A binder at this site has to cover exposed leucines and isoleucines while accommodating the charged side chains scattered among them. The surface, made mostly of strands, belongs to a STAS domain-containing protein from Wolinella succinogenes.

Target sequence: MFVFIPSKTKGKKVMEIELTRRGSDVLAEISGVIKGNVDSEKFKKAIDECGEITRLEIIIKESFSITSTIIGYLNKKSAIKKVRVLLSIRDKRLYDLLDELNLLESFNVTLIQ

Starting nanobody (VHH): QVQLAESGGGLVQPGGSLRLSCSASGGIDRFRAMGWYRQAPGKQRELVASILLTIVDTTNYADSVKGRFTISRDNVEKRVYLEMNNLKPEDTAVYYCNAVKGITNYWGQGTQVTVSS

Modelled complex:
Amino acid sequence: MFVFIPSKTKGKKVMEIELTRRGSDVLAEISGVIKGNVDSEKFKKAIDECGEITRLEIIIKESFSITSTIIGYLNKKSAIKKVRVLLSIRDKRLYDLLDELNLLESFNVTLIQ
Amino acid sequence: QVQLAESGGGLVQPGGSLRLSCSASGGIDRFRAMGWYRQAPGKQRELVASILLTIVDTTNYADSVKGRFTISRDNVEKRVYLEMNNLKPEDTAVYYCNAVKGITNYWGQGTQVTVSS
Repeated sequence: MFVFIPSKTKGKKVMEIELTRRGSDVLAEISGVIKGNVDSEKFKKAIDECGEITRLEIIIKESFSITSTIIGYLNKKSAIKKVRVLLSIRDKRLYDLLDELNLLESFNVTLIQ
Repeated sequence: QVQLAESGGGLVQPGGSLRLSCSASGGIDRFRAMGWYRQAPGKQRELVASILLTIVDTTNYADSVKGRFTISRDNVEKRVYLEMNNLKPEDTAVYYCNAVKGITNYWGQGTQVTVSS
């Protein structure tokens, strides 16, 4: 018998985004866990609605994961649109994932407390 | 080579105030976060306050210091400060400046804060 035990999802926070803008500089503060397509689209929509961005600062306060959709979006912003991306994260597992993907330099990643 | 310099420690009576200052060789602009940690005798080093050096500074505080301590930065002098008010004997510790870039943590040598009658 296969039993679904949602213990990994208990207490999980819904992803939320708080934006702060100063001209073409944007700070996105992300709380909760980034885990699925809905989260990815919410993030992309929020950033797209800011219009022209030259510097995108992102703080991921607690998520241990990130979607490939968000990674691809940020790669496009960095490499093609020439947006300076700065990513600050608290979870070491996410830092190590980005290191394995060779994205630390591209996203100027910092592991914060 | 990064060097952090702390100042402002000392001896004060309970209820007193101190301001700690930290500077970095080459300035602080290359760091994404700075902060203050403290270590009392027989205890582990603990976070006191941190500041994310973003377009809007984002601060975080240990519960034991909320409302009494304030971390801030001065963009002209390129310094980070810890304003400590209403000091208590339990705040006695060596206070260390910390700066973060990537996964690397940089530490100052520490400054002693003693709160005693």

All structures and binding outcomes here come from a model, and none has been measured. Numbering is sequential along each chain and follows no antibody scheme. Each variant is built on, and compared with, the best design so far, called the parent.

## M34F

Q: Binder Met34, in CDR1, has no lasting contact with the target. What does M34F do?

A: Predicted binding is essentially unchanged, and the parent stays. Phe34 makes no lasting contact either, which probably explains the result.

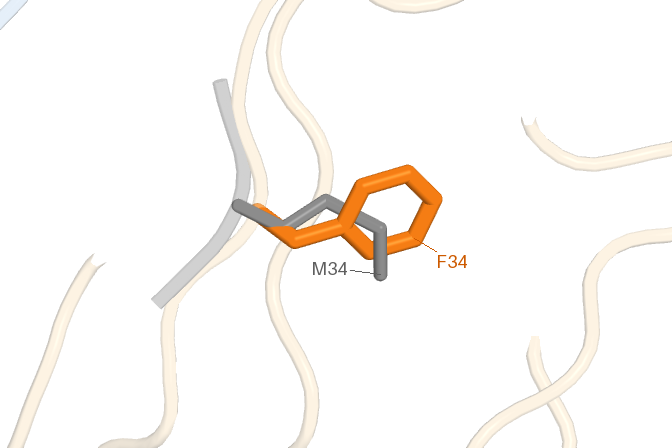
Close-up of M34F, with the old side chain gray and the new one orange; target residues, otherwise blue, are too distant to appear. Only one of the repeated predictions is pictured each time, with dashes for its possible hydrogen bonds; the discussion ignores those that don't recur across predictions.

## I55L

Q: Binder Ile55, in CDR2, rests against target Asp25, Val26 and Leu27, and its backbone hydrogen-bonds to Arg22 and Glu57. How does I55L fare?

A: Predicted binding is improved, and this variant becomes the parent. Leu55 keeps those contacts and also lies against target Thr20, Arg21 and Arg22, while binder Thr54 gains contact with target Ile59. Branching farther from the backbone seems to suit this patch.

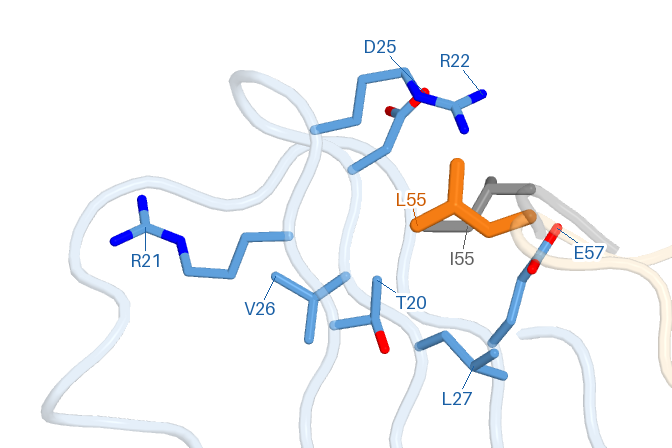
I55L beside target Thr20, Arg21, Arg22, Asp25, Val26, Leu27 and Glu57.

## R32V

Q: Binder Arg32, in CDR1, touches target Leu86 and Thr110 and hydrogen-bonds to Ser88. What follows from R32V?

A: Predicted binding is about the same, so the edit is not kept. Val32 touches only target Thr110, and binder Thr54 loses target Ile59. The contacts do not explain why these losses are tolerated.

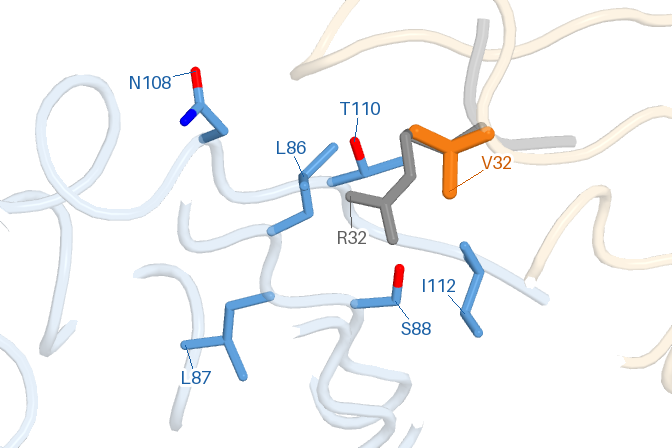
R32V near target Leu86, Ser88 and Thr110.

## T54R

Q: Binder Thr54, in CDR2, sits against target Ile59. What happens with T54R?

A: Predicted binding is greatly reduced, and the model cannot place the binder reliably. A long, charged side chain may fit poorly beside this nonpolar residue.

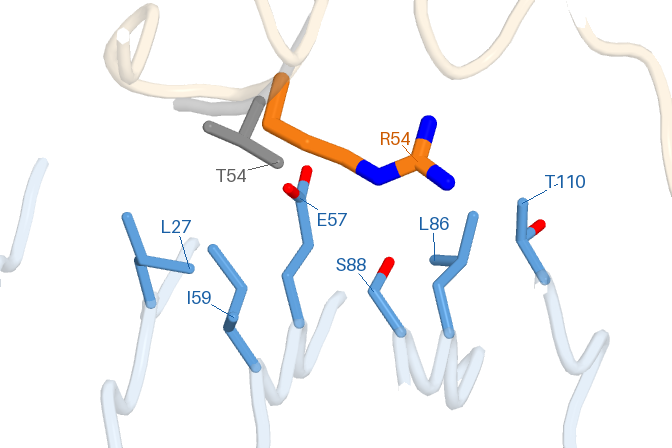
T54R with target Leu27, Glu57 and Ile59.

## R32Y

Q: R32Y puts an aromatic ring where the binder's arginine meets target Leu86, Ser88 and Thr110. What is the effect?

A: The variant is predicted to bind far more weakly. No dependable arrangement emerges, perhaps because a rigid ring cannot follow the path of a flexible arginine.

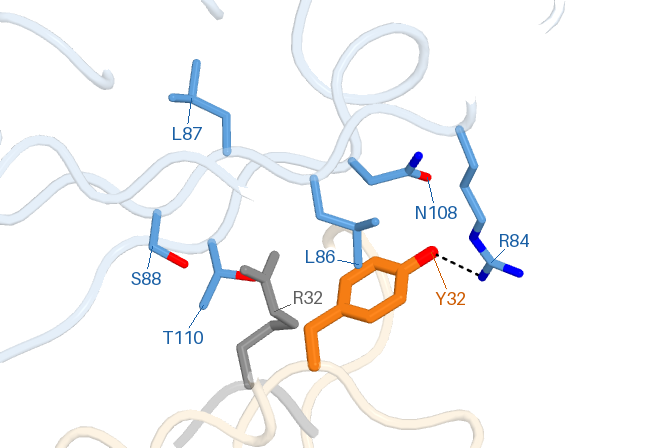
R32Y beside target Arg84, Leu86, Ser88 and Thr110.

## T54K

Q: How does T54K, replacing the binder threonine next to target Ile59, compare with the parent?

A: Predicted binding falls sharply, and the binder's position is uncertain. Lysine shares arginine's length and positive charge, and either property could be the obstacle.

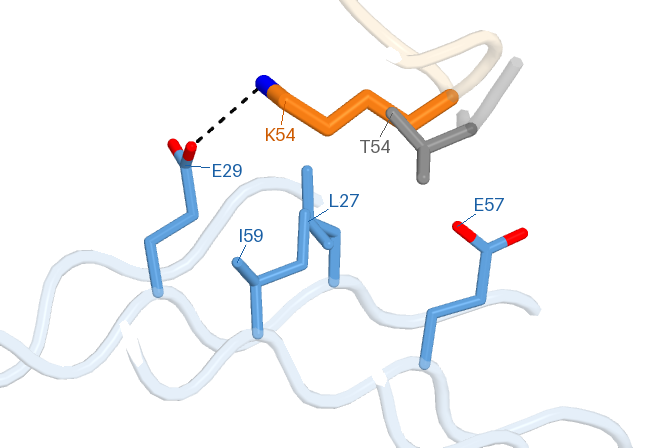
T54K among target Leu27, Glu29, Glu57 and Ile59.

## R32T + G102S

Q: Binder Arg32 contacts target Leu86, Ser88 and Thr110, while the backbone of binder Gly102, in CDR3, hydrogen-bonds to target Thr110 and the Leu111 backbone. What does R32T + G102S do?

A: Predicted binding is reduced. Both new residues contact target Thr110, but Thr32 misses Leu86 and Ser88, and Ser102 lacks the Leu111 bond. Binder Ile103 also loses target Leu111, and contacts around target Gln113 rearrange. A loosened CDR3 may be responsible, though neither edit can be singled out.

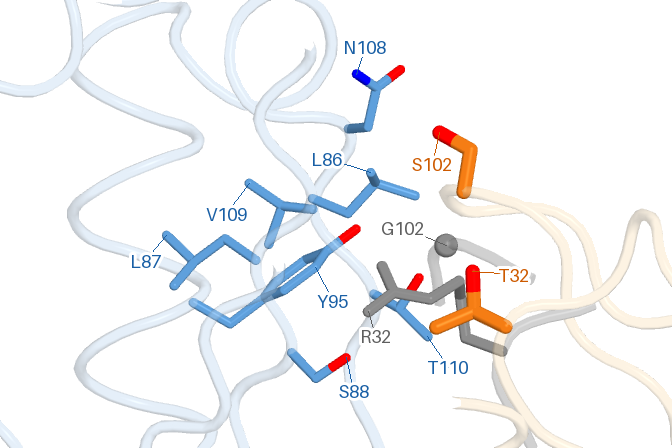
R32T + G102S with target Leu86, Ser88, Tyr95 and Thr110.

## R32N + T54L

Q: What about R32N + T54L, replacing the binder arginine at target Leu86, Ser88 and Thr110 and the threonine at target Ile59?

A: The pair is predicted to bind much more weakly. Asn32 hydrogen-bonds to target Thr110 and Leu54 touches target Glu57 and Ile59, but binder Gly102 and Ile103 both lose target Leu111. That loss may outweigh the local gains; each edit's share is unknown.

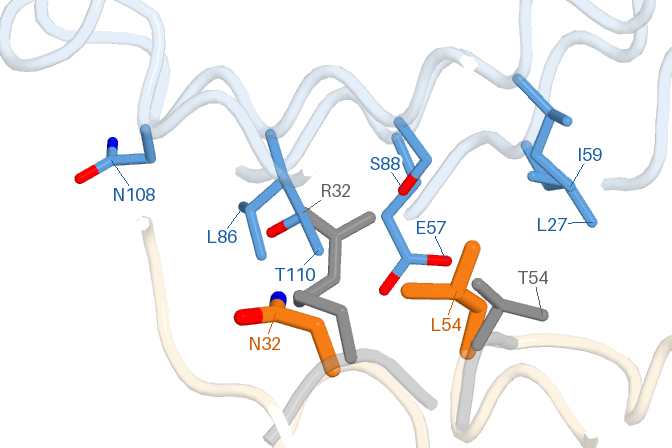
R32N + T54L near target Glu57, Ile59, Leu86 and Thr110.

## L52R

Q: Binder Leu52, in CDR2, lies against target Ile59 and Ile112. How does L52R turn out?

A: Predicted binding drops steeply, with no trustworthy model of the complex. The likely cost is burying a charge against two hydrocarbon side chains.

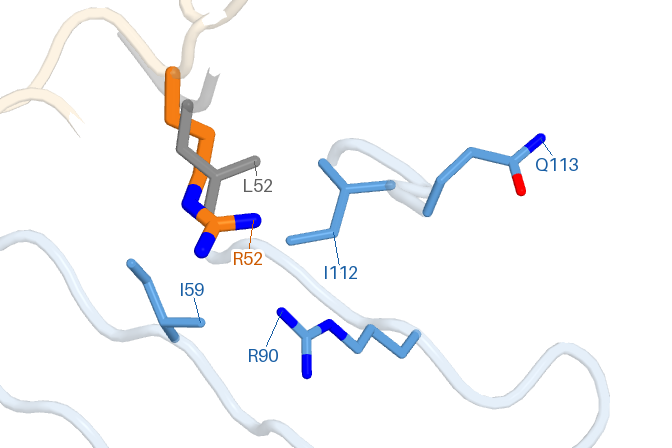
L52R beside target Ile59, Arg90, Ile112 and Gln113.

## R32D

Q: R32D reverses the charge of the binder residue touching target Leu86, Ser88 and Thr110. What results?

A: Predicted binding is greatly reduced, and the binder finds no convincing placement. Aspartate holds its charge close to the backbone, where shedding water near target Leu86 may be costly.

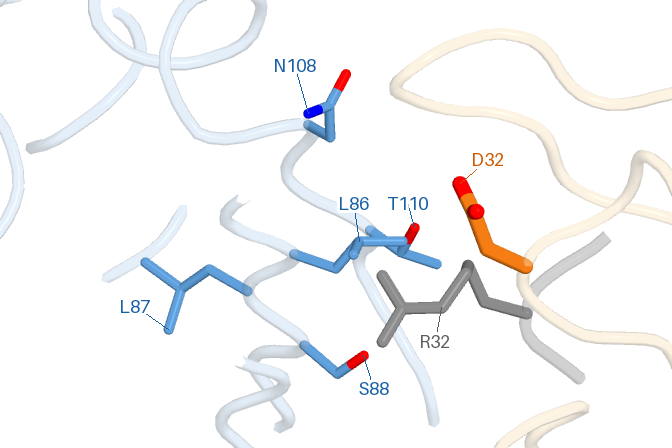
R32D with target Leu86, Ser88, Asn108 and Thr110.

## G102R

Q: Binder Gly102 bonds to target Thr110 and Leu111 through its backbone. What does G102R change?

A: Predicted binding is roughly unchanged, and the parent keeps glycine. Arg102 preserves the backbone bond with target Leu111, loses the Thr110 bond and forms a salt bridge with Glu105. There appears to be room for a large side chain, but the gain and loss may cancel.

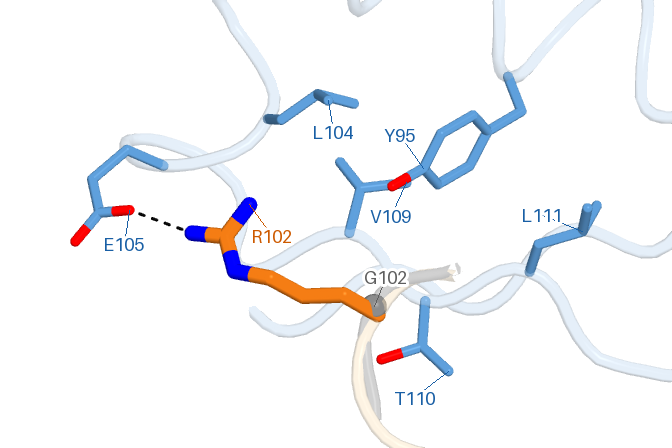
G102R near target Glu105, Thr110 and Leu111.

## L55G

Q: Binder Leu55 covers target Thr20 to Arg22 and Asp25 to Leu27, with backbone bonds to Arg22 and Glu57. What comes of L55G?

A: Much weaker binding is predicted, and the complex cannot be modelled with confidence. Glycine presumably leaves the patch uncovered and makes the loop more flexible.

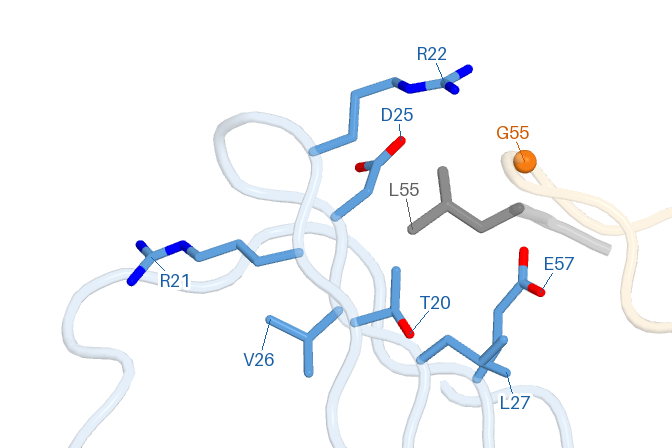
L55G facing target Thr20, Arg22, Asp25, Leu27 and Glu57.

## R32I

Q: With binder Arg32 still contacting target Leu86, Ser88 and Thr110, how does R32I fare?

A: It is predicted to bind more weakly. Ile32 reaches only target Thr110, binder Thr54 loses target Ile59, and binder Ile103 loses target Leu111. Valine spares that last contact, which may explain the difference between these similar side chains.

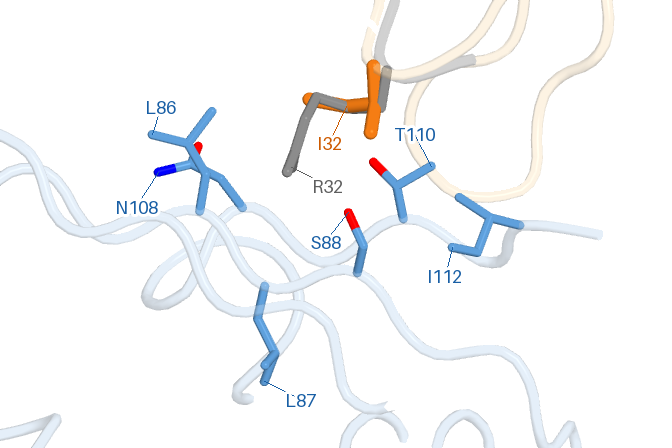
R32I beside target Leu86, Ser88, Thr110 and Ile112.

## L53N

Q: Binder Leu53, in CDR2, makes no consistent target contact. What is the effect of L53N?

A: Predicted binding is improved, giving a new parent. Asn53 only grazes target Glu57. Binder Thr58 replaces Thr54 against target Ile59, binder Asn60 hydrogen-bonds to the target Gln113 backbone, and binder Val56 leaves target Thr20. The benefit is probably indirect, through a shift in how the loop sits.

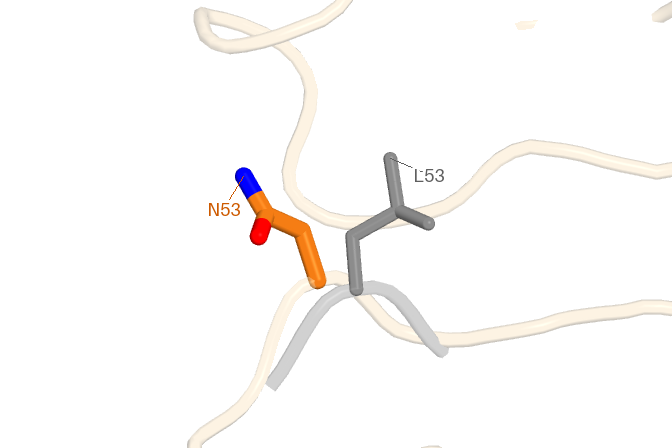
L53N, with no target residue near enough to be drawn.

## A33S + T58I

Q: Binder Ala33, in CDR1, brushes target Ile112, and binder Thr58, in CDR2, rests on target Ile59. What does A33S + T58I bring?

A: The variant is predicted to bind more tightly, and both edits are carried forward. Ser33 still only skims target Ile112, while Ile58 lies against target Glu29. Isoleucine may suit the nonpolar stem of that glutamate, but the two edits' contributions cannot be separated.

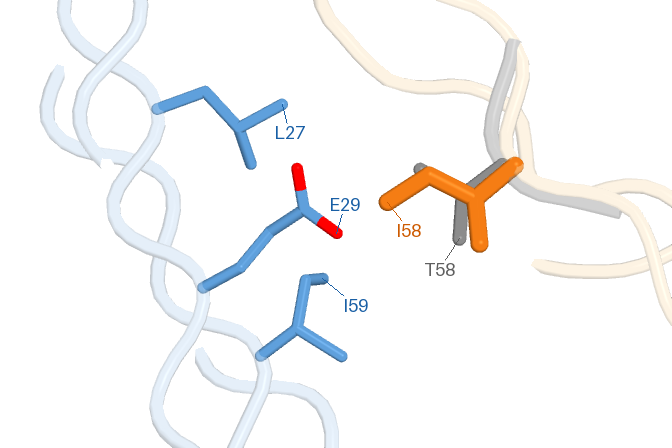
T58I with target Leu27, Glu29 and Ile59.

## G102P

Q: In this parent, binder Gly102 shares a backbone hydrogen bond with target Leu111. What happens with G102P?

A: Predicted binding is greatly reduced. Pro102 makes only glancing contact with target Tyr95 and Val109 to Leu111, and among other shifts binder Ile103 loses target Lys92. Proline has no amide hydrogen to donate and restricts the backbone, either of which could explain the missing Leu111 bond.

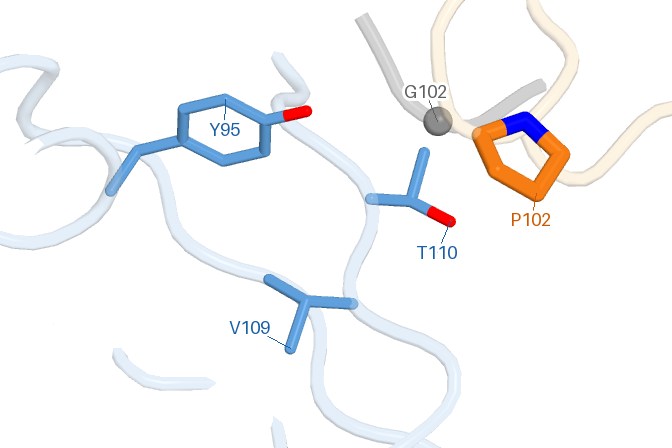
G102P near target Tyr95, Val109 and Thr110.

## L55V

Q: Binder Leu55 spans target Thr20 to Arg22 and Asp25 to Leu27. How does L55V compare?

A: It is predicted to bind far more weakly. Val55 retains the backbone bonds to target Arg22 and Glu57 but rests only on Asp25 and Leu27. Valine appears too short to cover the patch.

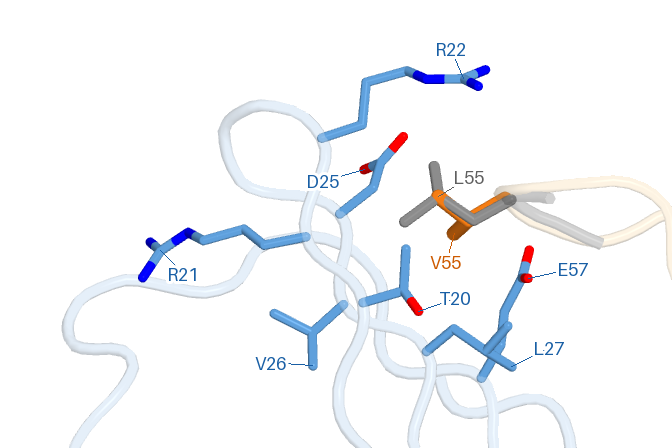
L55V beside target Thr20, Arg22, Asp25, Leu27 and Glu57.

## The resulting design

The best design carries A33S + L53N + I55L + T58I. It is predicted to bind much more tightly than the starting nanobody, and its interface is modelled with confidence.

Final sequence: QVQLAESGGGLVQPGGSLRLSCSASGGIDRFRSMGWYRQAPGKQRELVASILNTLVDITNYADSVKGRFTISRDNVEKRVYLEMNNLKPEDTAVYYCNAVKGITNYWGQGTQVTVSS

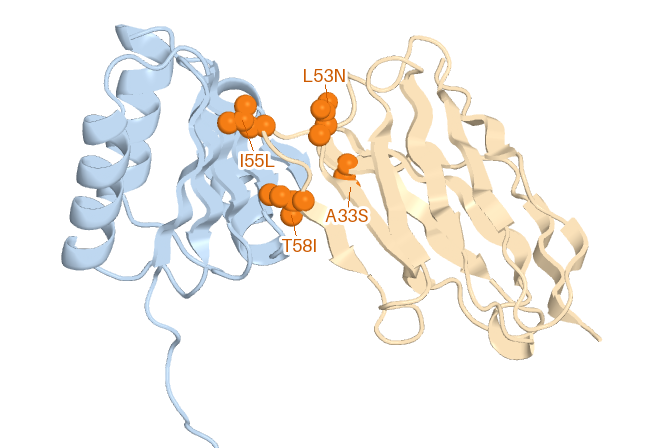
The whole final complex, with the target pale blue, the binder pale orange and side chains that differ from the start as orange spheres.

The predictions favor nonpolar CDR2 side chains on the target's strands: binder Leu55 across the patch around target Arg22 and Leu27, and binder Leu52 against target Ile59 and Ile112. They also favor the binder's small Thr54, its polar Asn53, and Ile58 together with Ser33.

In CDR3, they favor holding target Leu111 through the backbone of binder Gly102 and the side chain of Ile103. Binder Arg32 offers both packing and hydrogen bonds around target Leu86 and Ser88, and only valine matches it among the replacements tried. Framework Tyr37 and Asn60 add hydrogen bonds to target Gln113.

On the binder, the predictions argue against long, positively charged residues at 52 or 54, glycine or valine at 55, proline at 102, and tyrosine, aspartate or, less severely, isoleucine at 32.